A phenylalanine in a surface loop was the most distinctive residue of the site, with several binder side chains gathered around it. It belonged to the target, an HTH MarR-type domain-containing protein from Actinomycetes, and the binder was a nanobody. All structures and outcomes described here were computed, and none was measured in an experiment.

Target sequence: MAVPTVRDVDPLALERQVCFALVTTNRAVLAVYRPLLEPLGLTHPQYLVMLALWDHRKAADADQFPLSVKQIATALQIDSATLSPMLKRLEAQGLITRAKNPADERTTDVMLTQRGIALRERALEIPPAVVERLGVELAELENLHRVLNRINAAAVTAGALQS

Starting nanobody sequence: QVQLQESGGGLVQPGGSLRLSCTASESFSNISTMGWYRQISGKERELVARIRLEDGRTDYSDSVKGRFTITRDNTKNTVYLQMNSLKRGDTAVYYCNARVIEILKFTDIWGQGTQVTVSS

Structure prediction before any mutation:
Amino acid sequence: MAVPTVRDVDPLALERQVCFALVTTNRAVLAVYRPLLEPLGLTHPQYLVMLALWDHRKAADADQFPLSVKQIATALQIDSATLSPMLKRLEAQGLITRAKNPADERTTDVMLTQRGIALRERALEIPPAVVERLGVELAELENLHRVLNRINAAAVTAGALQS
Amino acid sequence: QVQLQESGGGLVQPGGSLRLSCTASESFSNISTMGWYRQISGKERELVARIRLEDGRTDYSDSVKGRFTITRDNTKNTVYLQMNSLKRGDTAVYYCNARVIEILKFTDIWGQGTQVTVSS
């Protein structure tokens, strides 16, 4: 990722690199999540899978069109090979099931179990707990989210994550 | 952002046929489903038909099964709704819908609506 240079400073100074800030902030924030997710039996990547499935379930017709493995991978911006072991673990925990689509042999559908649906109630405690631990105003986090989404979209438009 | 361009509505007699089309401004790769909902005057918007773009799996409301057929053309980023054996009760504004997959987000995009009127 190319970082715009500032005229009066070293353009390669580490403290000014957006990519460094993203990496270190991600590491720190994930460390805040870890103790909150452990009681639910989830790693952070598994939590993201569950978030995608819970969000999909809000659609009135979710049972008719479950998410496929490919659709989850697209929503999480990861490849299916990275996603597969996460799904195996979630299935072994009884939180999801996977089934081949009989109409298309290459498509695997992913569905929440009743335990997976019920787990959402416990997960509702996580976002406010994270916000409290960070101590950053909600408005700042919402603005950060907006900026990060814009940067991600720009990177994709520029050809990143082509598949 | 994905935008939808609809066409194909109009006035038809009972028993007649119409074909609706809906073209997405972007490739289907980031769109999970496309289809139509309709709003009959005085009622809430209801599902008519939709198609999952990954594998072509379709879903129809009970009121249109056997009469309506949804199909896709991935090369034109377009879905079609063939409406046969139209009934007066099919009179409604038909809205194209696309469900777009974004990072940790599923966004419904709607067309502006197409009037279909079935009357003699």

Residues are numbered sequentially along each chain, not by an antibody scheme. In the starting design, the phenylalanine, target Phe65, was surrounded by Thr33 of CDR1 and by Arg50, Arg52, Arg57 and Asp59 of CDR2. CDR3 laid Ile101, Ile103, Leu104 and Phe106 against a neighbouring, largely helical surface. Each variant was compared with the parent, the best design up to that point, which was initially the starting design.

Ser32Arg/Arg52Glu was predicted to bind far more weakly, and no reliable binding pose emerged. In the parent, CDR1 Ser32 only grazed target Gln71, whereas CDR2 Arg52 lay against target Phe65, hydrogen-bonded to the Pro66 backbone and formed a salt bridge with Asp109. Glutamate would bring a negative charge toward that aspartate, a plausible cause of the loss, although the bulky arginine at position 32 may also have contributed.

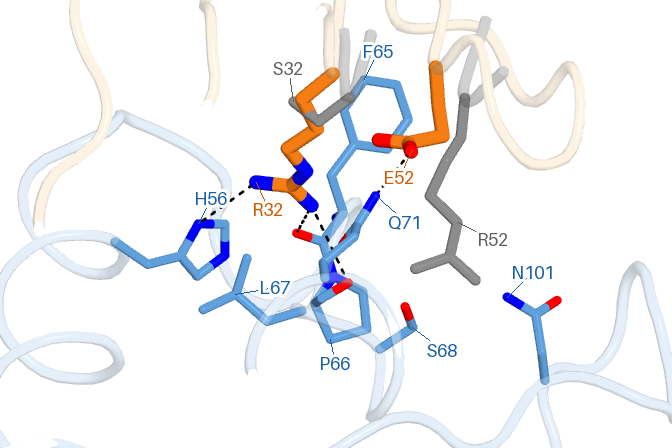
Arg52Glu and Ser32Arg near target Phe65, Pro66 and Gln71, with old side chains in gray, new ones in orange and target residues in blue. Throughout, dashed lines are the polar contacts of just the one model drawn; only those that persist from model to model count as bonds in the text.

Ser32Ala left predicted binding essentially unchanged, and the parent was kept. Alanine brushed target Gln71 as lightly as serine had, suggesting that the hydroxyl added little to the interface.

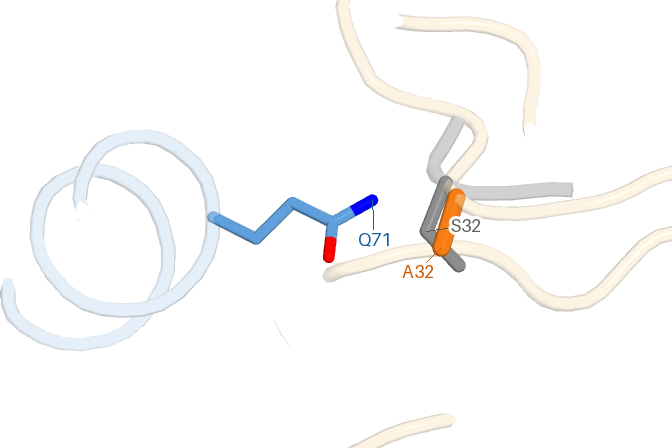
Ser32Ala beside target Gln71.

Ser32Ala/Arg57Tyr was predicted to bind more tightly and became the parent. In CDR2, Arg57 had contacted target Phe65 and paired with Asp109. Tyrosine gave up the salt bridge but spread across Phe65, Pro66 and Asn101, a surface well suited to a flat ring. The binder's Ala32 backbone now hydrogen-bonded to target Gln71, and Arg52 also settled against that glutamine. Because Ser32Ala alone had been neutral, the tyrosine was the likelier source of the gain.

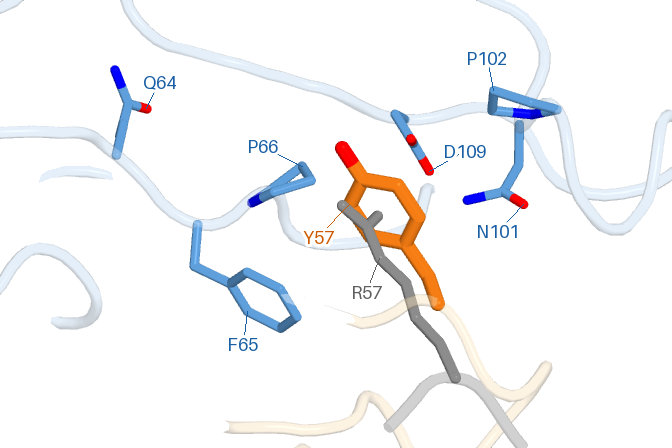
Arg57Tyr with target Phe65, Pro66, Asn101 and Asp109.

Weaker binding was predicted for Arg99His/Asp108Asn, a pair of CDR3 edits. Arg99 had rested on target His56 and hydrogen-bonded to its side chain and backbone. Histidine kept the side-chain bond and lay against His56 and Gln64, while Asn108 bonded to the backbone of target Ala59, where aspartate had made no lasting contact. Elsewhere, binder Arg50 gained contacts with target Asp63 and Gln64, but Ala32 and Arg52 lost their hold on Gln71, and Tyr57 left Pro66. The binder may have shifted at the expense of its existing contacts, though this variant could not show which edit was responsible.

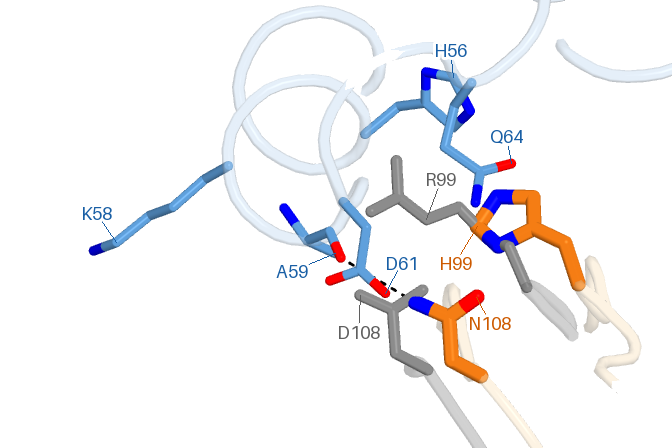
Arg99His and Asp108Asn near target His56, Ala59 and Gln64.

Thr33Lys/Arg52Ile was predicted to bind much more weakly and gave no dependable pose. Both original residues had touched target Phe65. Isoleucine could supply neither the hydrogen bond of Arg52 to the Pro66 backbone nor its salt bridge to Asp109, and lysine put a long, charged chain where a compact threonine had met the ring. Either change could have disrupted the site.

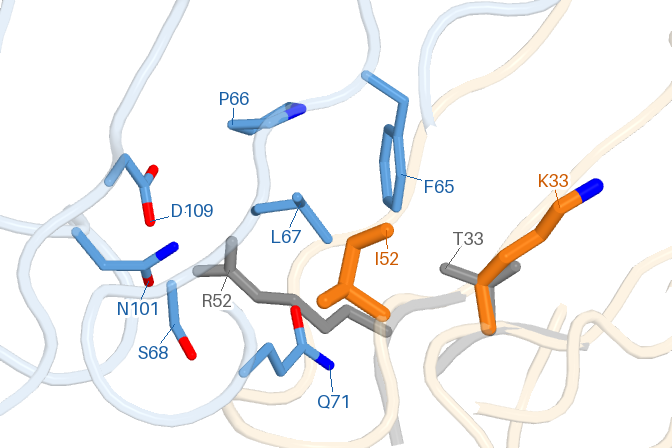
Arg52Ile and Thr33Lys, laid onto the parent's pose, with target Phe65, Pro66 and Asp109.

On its own, Arg99His was predicted to bind more tightly, and it was carried forward with Ala32 and Tyr57. Histidine retained the hydrogen bond to the side chain of target His56, without the arginine's backbone bond or packing. The contacts therefore did not explain the gain, although a shorter, less flexible side chain may be easier to hold in place. The result pointed to Asp108Asn as the liability in the earlier pair.

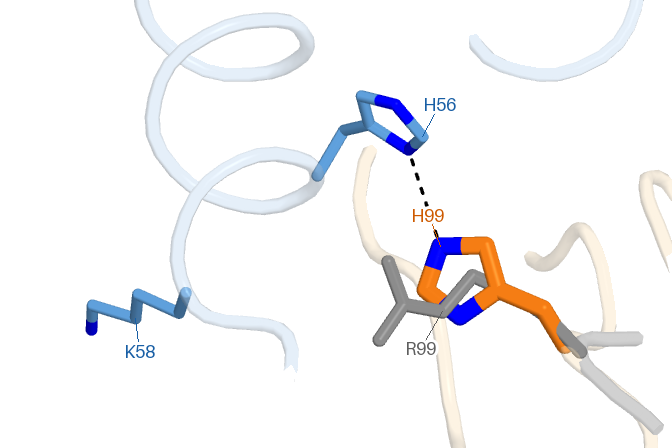
Arg99His near target His56 and Lys58.

Leu53Pro led to weaker predicted binding and was set aside. Neither residue at this CDR2 position made steady contact with the target, but the nearby binder Asp55 lost a hydrogen bond to target Thr107. Proline restricts the backbone and may have altered the loop in a way that did not suit this parent.

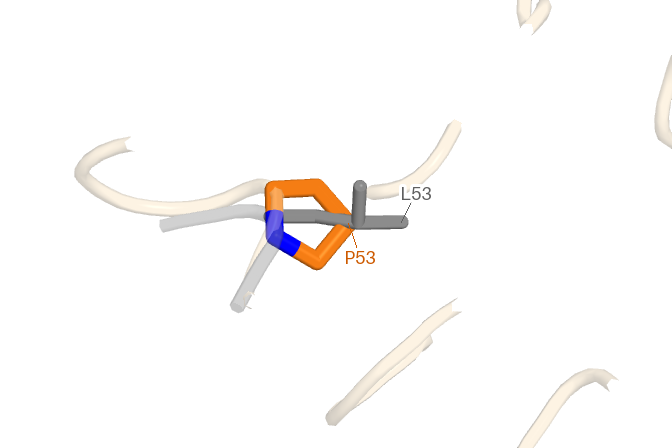
Leu53Pro, with no target residue close enough to be drawn.

For Arg50Leu/Arg52Gln/His99Thr, predicted binding was far weaker, and the complex could not be placed with confidence. The edits replaced both CDR2 arginines lying against target Phe65, as well as the histidine bonded to target His56. Glutamine can donate hydrogen bonds but has no charge to pair with Asp109. With three interface residues changed together, the loss could not be assigned to any one.

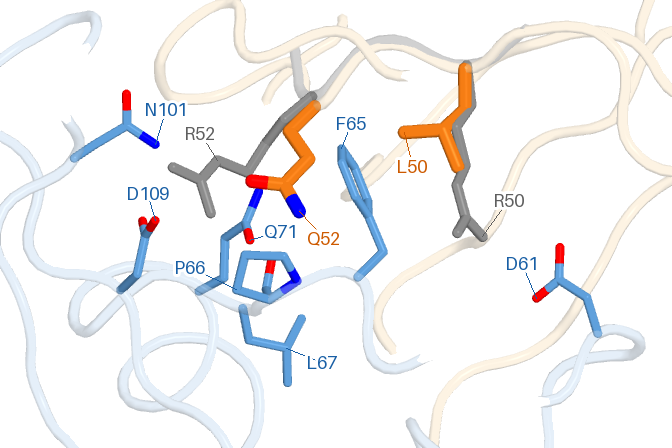
Arg52Gln and Arg50Leu, laid onto the parent's pose, near target Asp61, Phe65 and Asp109.

Asn30Arg was predicted to bind more weakly. This CDR1 position made no sustained contact with the target as either residue. Binder Arg50 gained packing against target Gln64, and binder Asp55 against target Asp104, but these changes offered no clear explanation for the decline.

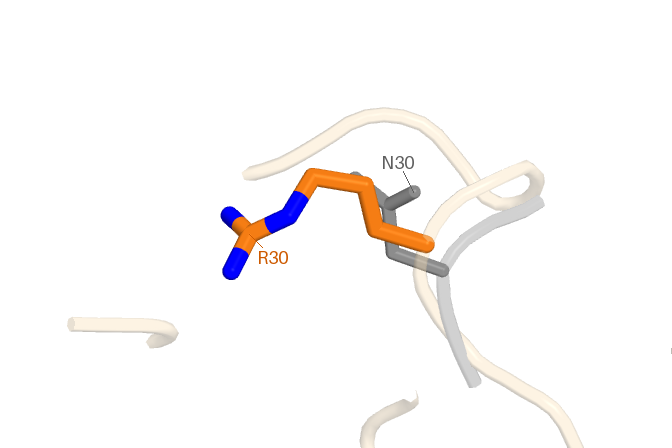
Asn30Arg, which has no target residue within drawing range.

Ile31Val/Tyr57Thr/Lys105Arg was predicted to bind much more weakly, with no credible pose. CDR1 Ile31 had made no steady target contact and CDR3 Lys105 had only skimmed target Asp55, and both substitutions were conservative. Tyr57, in contrast, had covered target Phe65, Pro66 and Asn101. Threonine may have been too short and polar to take over that role, although the edit was not tested alone.

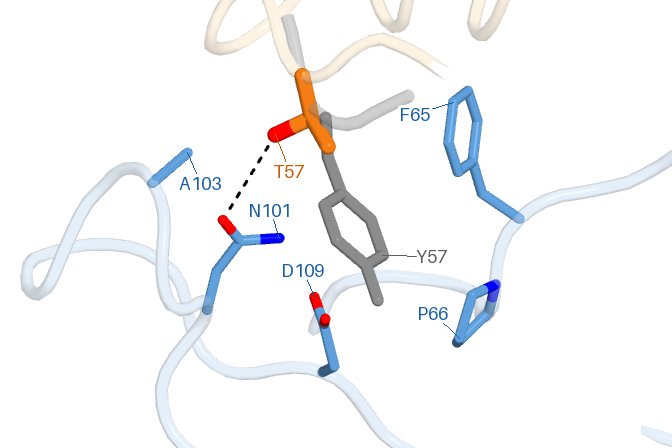
Tyr57Thr near target Phe65, Pro66 and Asn101.

With Arg52Ser, the nanobody was predicted to bind far more weakly and no longer adopted a well-defined pose. Serine is too small to reproduce the arginine's packing on target Phe65 and Gln71, and it lacks the reach and charge to engage the Pro66 backbone and Asp109. This single edit showed that losing Arg52 was enough to undo the modelled complex, consistent with the earlier variants carrying glutamate, isoleucine or glutamine there.

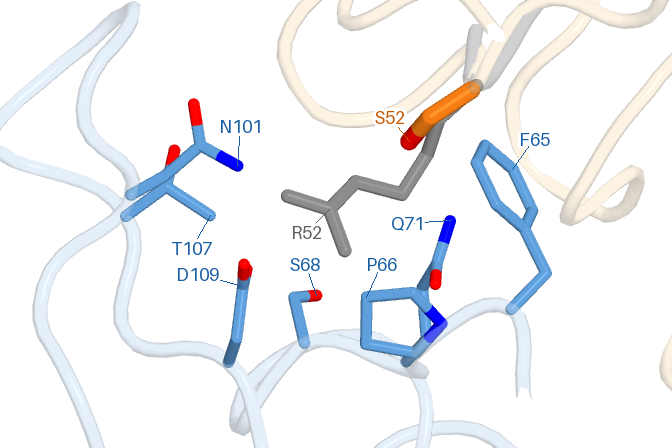
Arg52Ser, laid onto the parent's pose, with target Phe65, Pro66, Gln71 and Asp109.

Much weaker binding was predicted for Phe106Trp, for which no trustworthy pose was found. CDR3 Phe106 had nestled among target Ala52, Asp55, His56 and Leu67, with its backbone hydrogen-bonded to that aspartate. Tryptophan preserves aromatic character, so the likely problem was that its larger ring system did not fit the space between the helix and the loop.

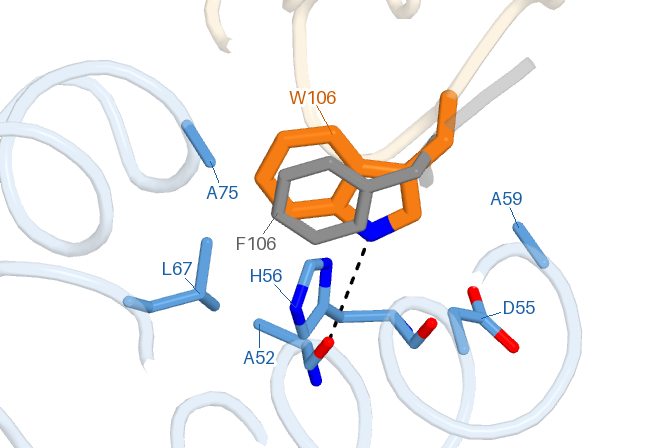
Phe106Trp among target Ala52, Asp55, His56 and Leu67.

Asn30Arg/Ile103Pro was predicted to bind far more weakly. Arg30 again stayed clear of the target. CDR3 Ile103 had rested against target Gln77, whereas proline only grazed Ala75, Gln77 and Asn152. Binder Asp55 gained contact with target Asp104, but Ala32 and Arg52 disengaged from Gln71, and Tyr57 from Asn101. The decline exceeded that of Asn30Arg alone, suggesting that proline cost local packing and perhaps distorted CDR3.

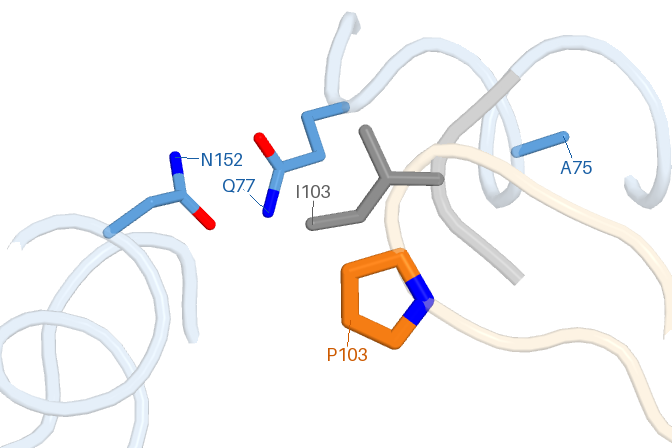
Ile103Pro near target Ala75, Gln77 and Asn152.

Asp108Glu resulted in weaker predicted binding. The binder's aspartate had lightly touched target Ala59, and the longer glutamate made similarly marginal contact with Ala59 and Ala60. Meanwhile, binder His99 lost its hydrogen bond to target His56. Together with the asparagine variant, this suggested that Asp108 helped organize CDR3 in a way that even close chemical relatives did not.

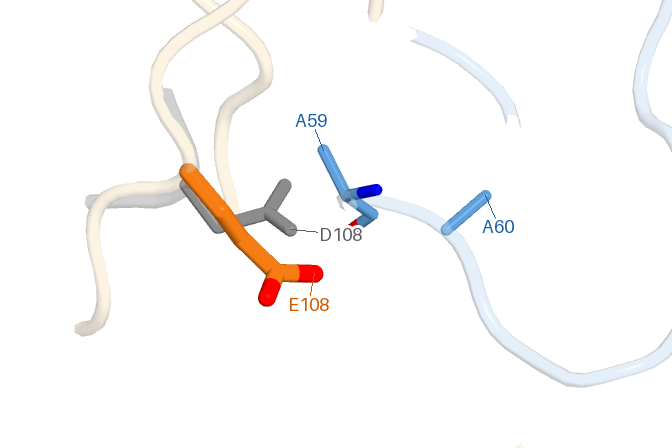
Asp108Glu beside target Ala59 and Ala60.

Asn30Arg/Leu53Pro/Tyr57Leu was predicted to bind more tightly and replaced the parent. Arg30 and Pro53 made no steady target contact. Leucine kept the packing on target Phe65 and Pro66 but no longer reached Asn101, and binder Asp55 exchanged its hydrogen bond to target Thr107 for one to Asn101. The other two edits had each been unfavorable alone, making leucine a plausible contributor: it offers a nonpolar surface and may leave Asp55 more room. It was never isolated, however, and the gain may have depended on the combination.

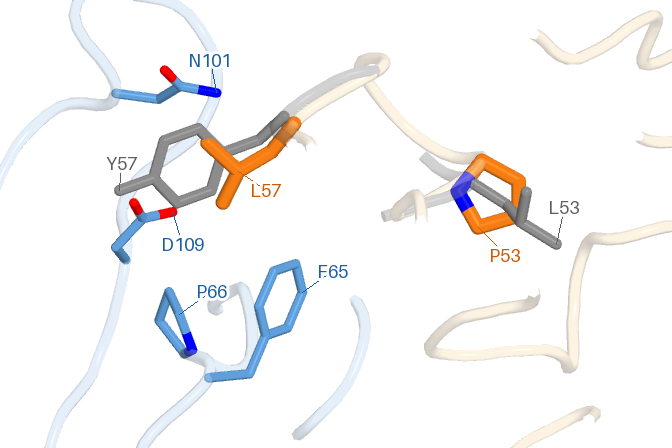
Tyr57Leu and Leu53Pro, with target Phe65, Pro66, Asn101 and Asp109.

This variant was the best design overall. It differed from the start by Asn30Arg/Ser32Ala/Leu53Pro/Arg57Leu/Arg99His, was predicted to bind far more tightly, and had a confidently modelled interface.

Final nanobody sequence: QVQLQESGGGLVQPGGSLRLSCTASESFSRIATMGWYRQISGKERELVARIRPEDGLTDYSDSVKGRFTITRDNTKNTVYLQMNSLKRGDTAVYYCNAHVIEILKFTDIWGQGTQVTVSS

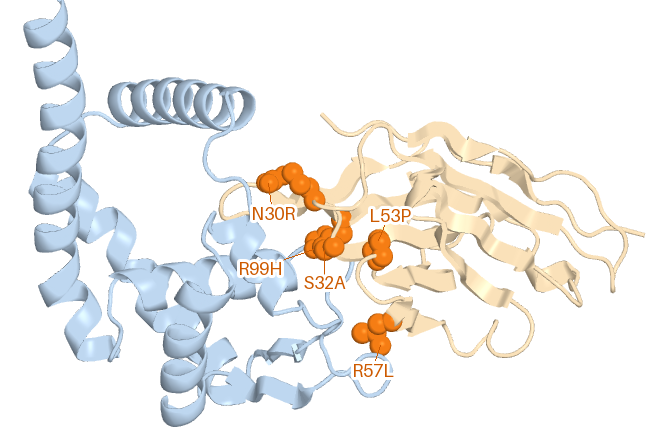
The whole final complex, with the target in pale blue, the binder in pale orange and side chains that differ from the start as orange spheres.

The predictions favored a binder that surrounded target Phe65 while satisfying the polar groups beside it. Arginine at binder position 52 was the clearest requirement, combining packing with bonds to the target's Pro66 backbone and Asp109. At position 57, the better designs had tyrosine or leucine covering Phe65 and Pro66 in place of a salt-bridging arginine. Binder Thr33, Arg50 and Asp59 completed the enclosure, with Arg50 also pairing with target Asp61. Binder Glu54 and Asp55 hydrogen-bonded to target Ser68 and Asn101, respectively, although Asp55 remained close to the like charge of Asp109.

On the helical side, the predictions favored well-fitted nonpolar CDR3 residues: Phe106 among target Ala52, Asp55, His56 and Leu67, and Ile103 against Gln77. Binder Ile101 and Leu104, which were never varied, covered the target's Gln71–Ala75 stretch and its Leu48–Ala52 stretch, respectively. Histidine was preferred to arginine at position 99, opposite target His56, and aspartate was preferred at 108. The changes to avoid were replacing Arg52, enlarging Phe106 and, on less direct evidence, putting threonine at 57 or proline at 103. Arg30 and Pro53 were favored only together and alongside Leu57, so neither can be recommended as a separate edit.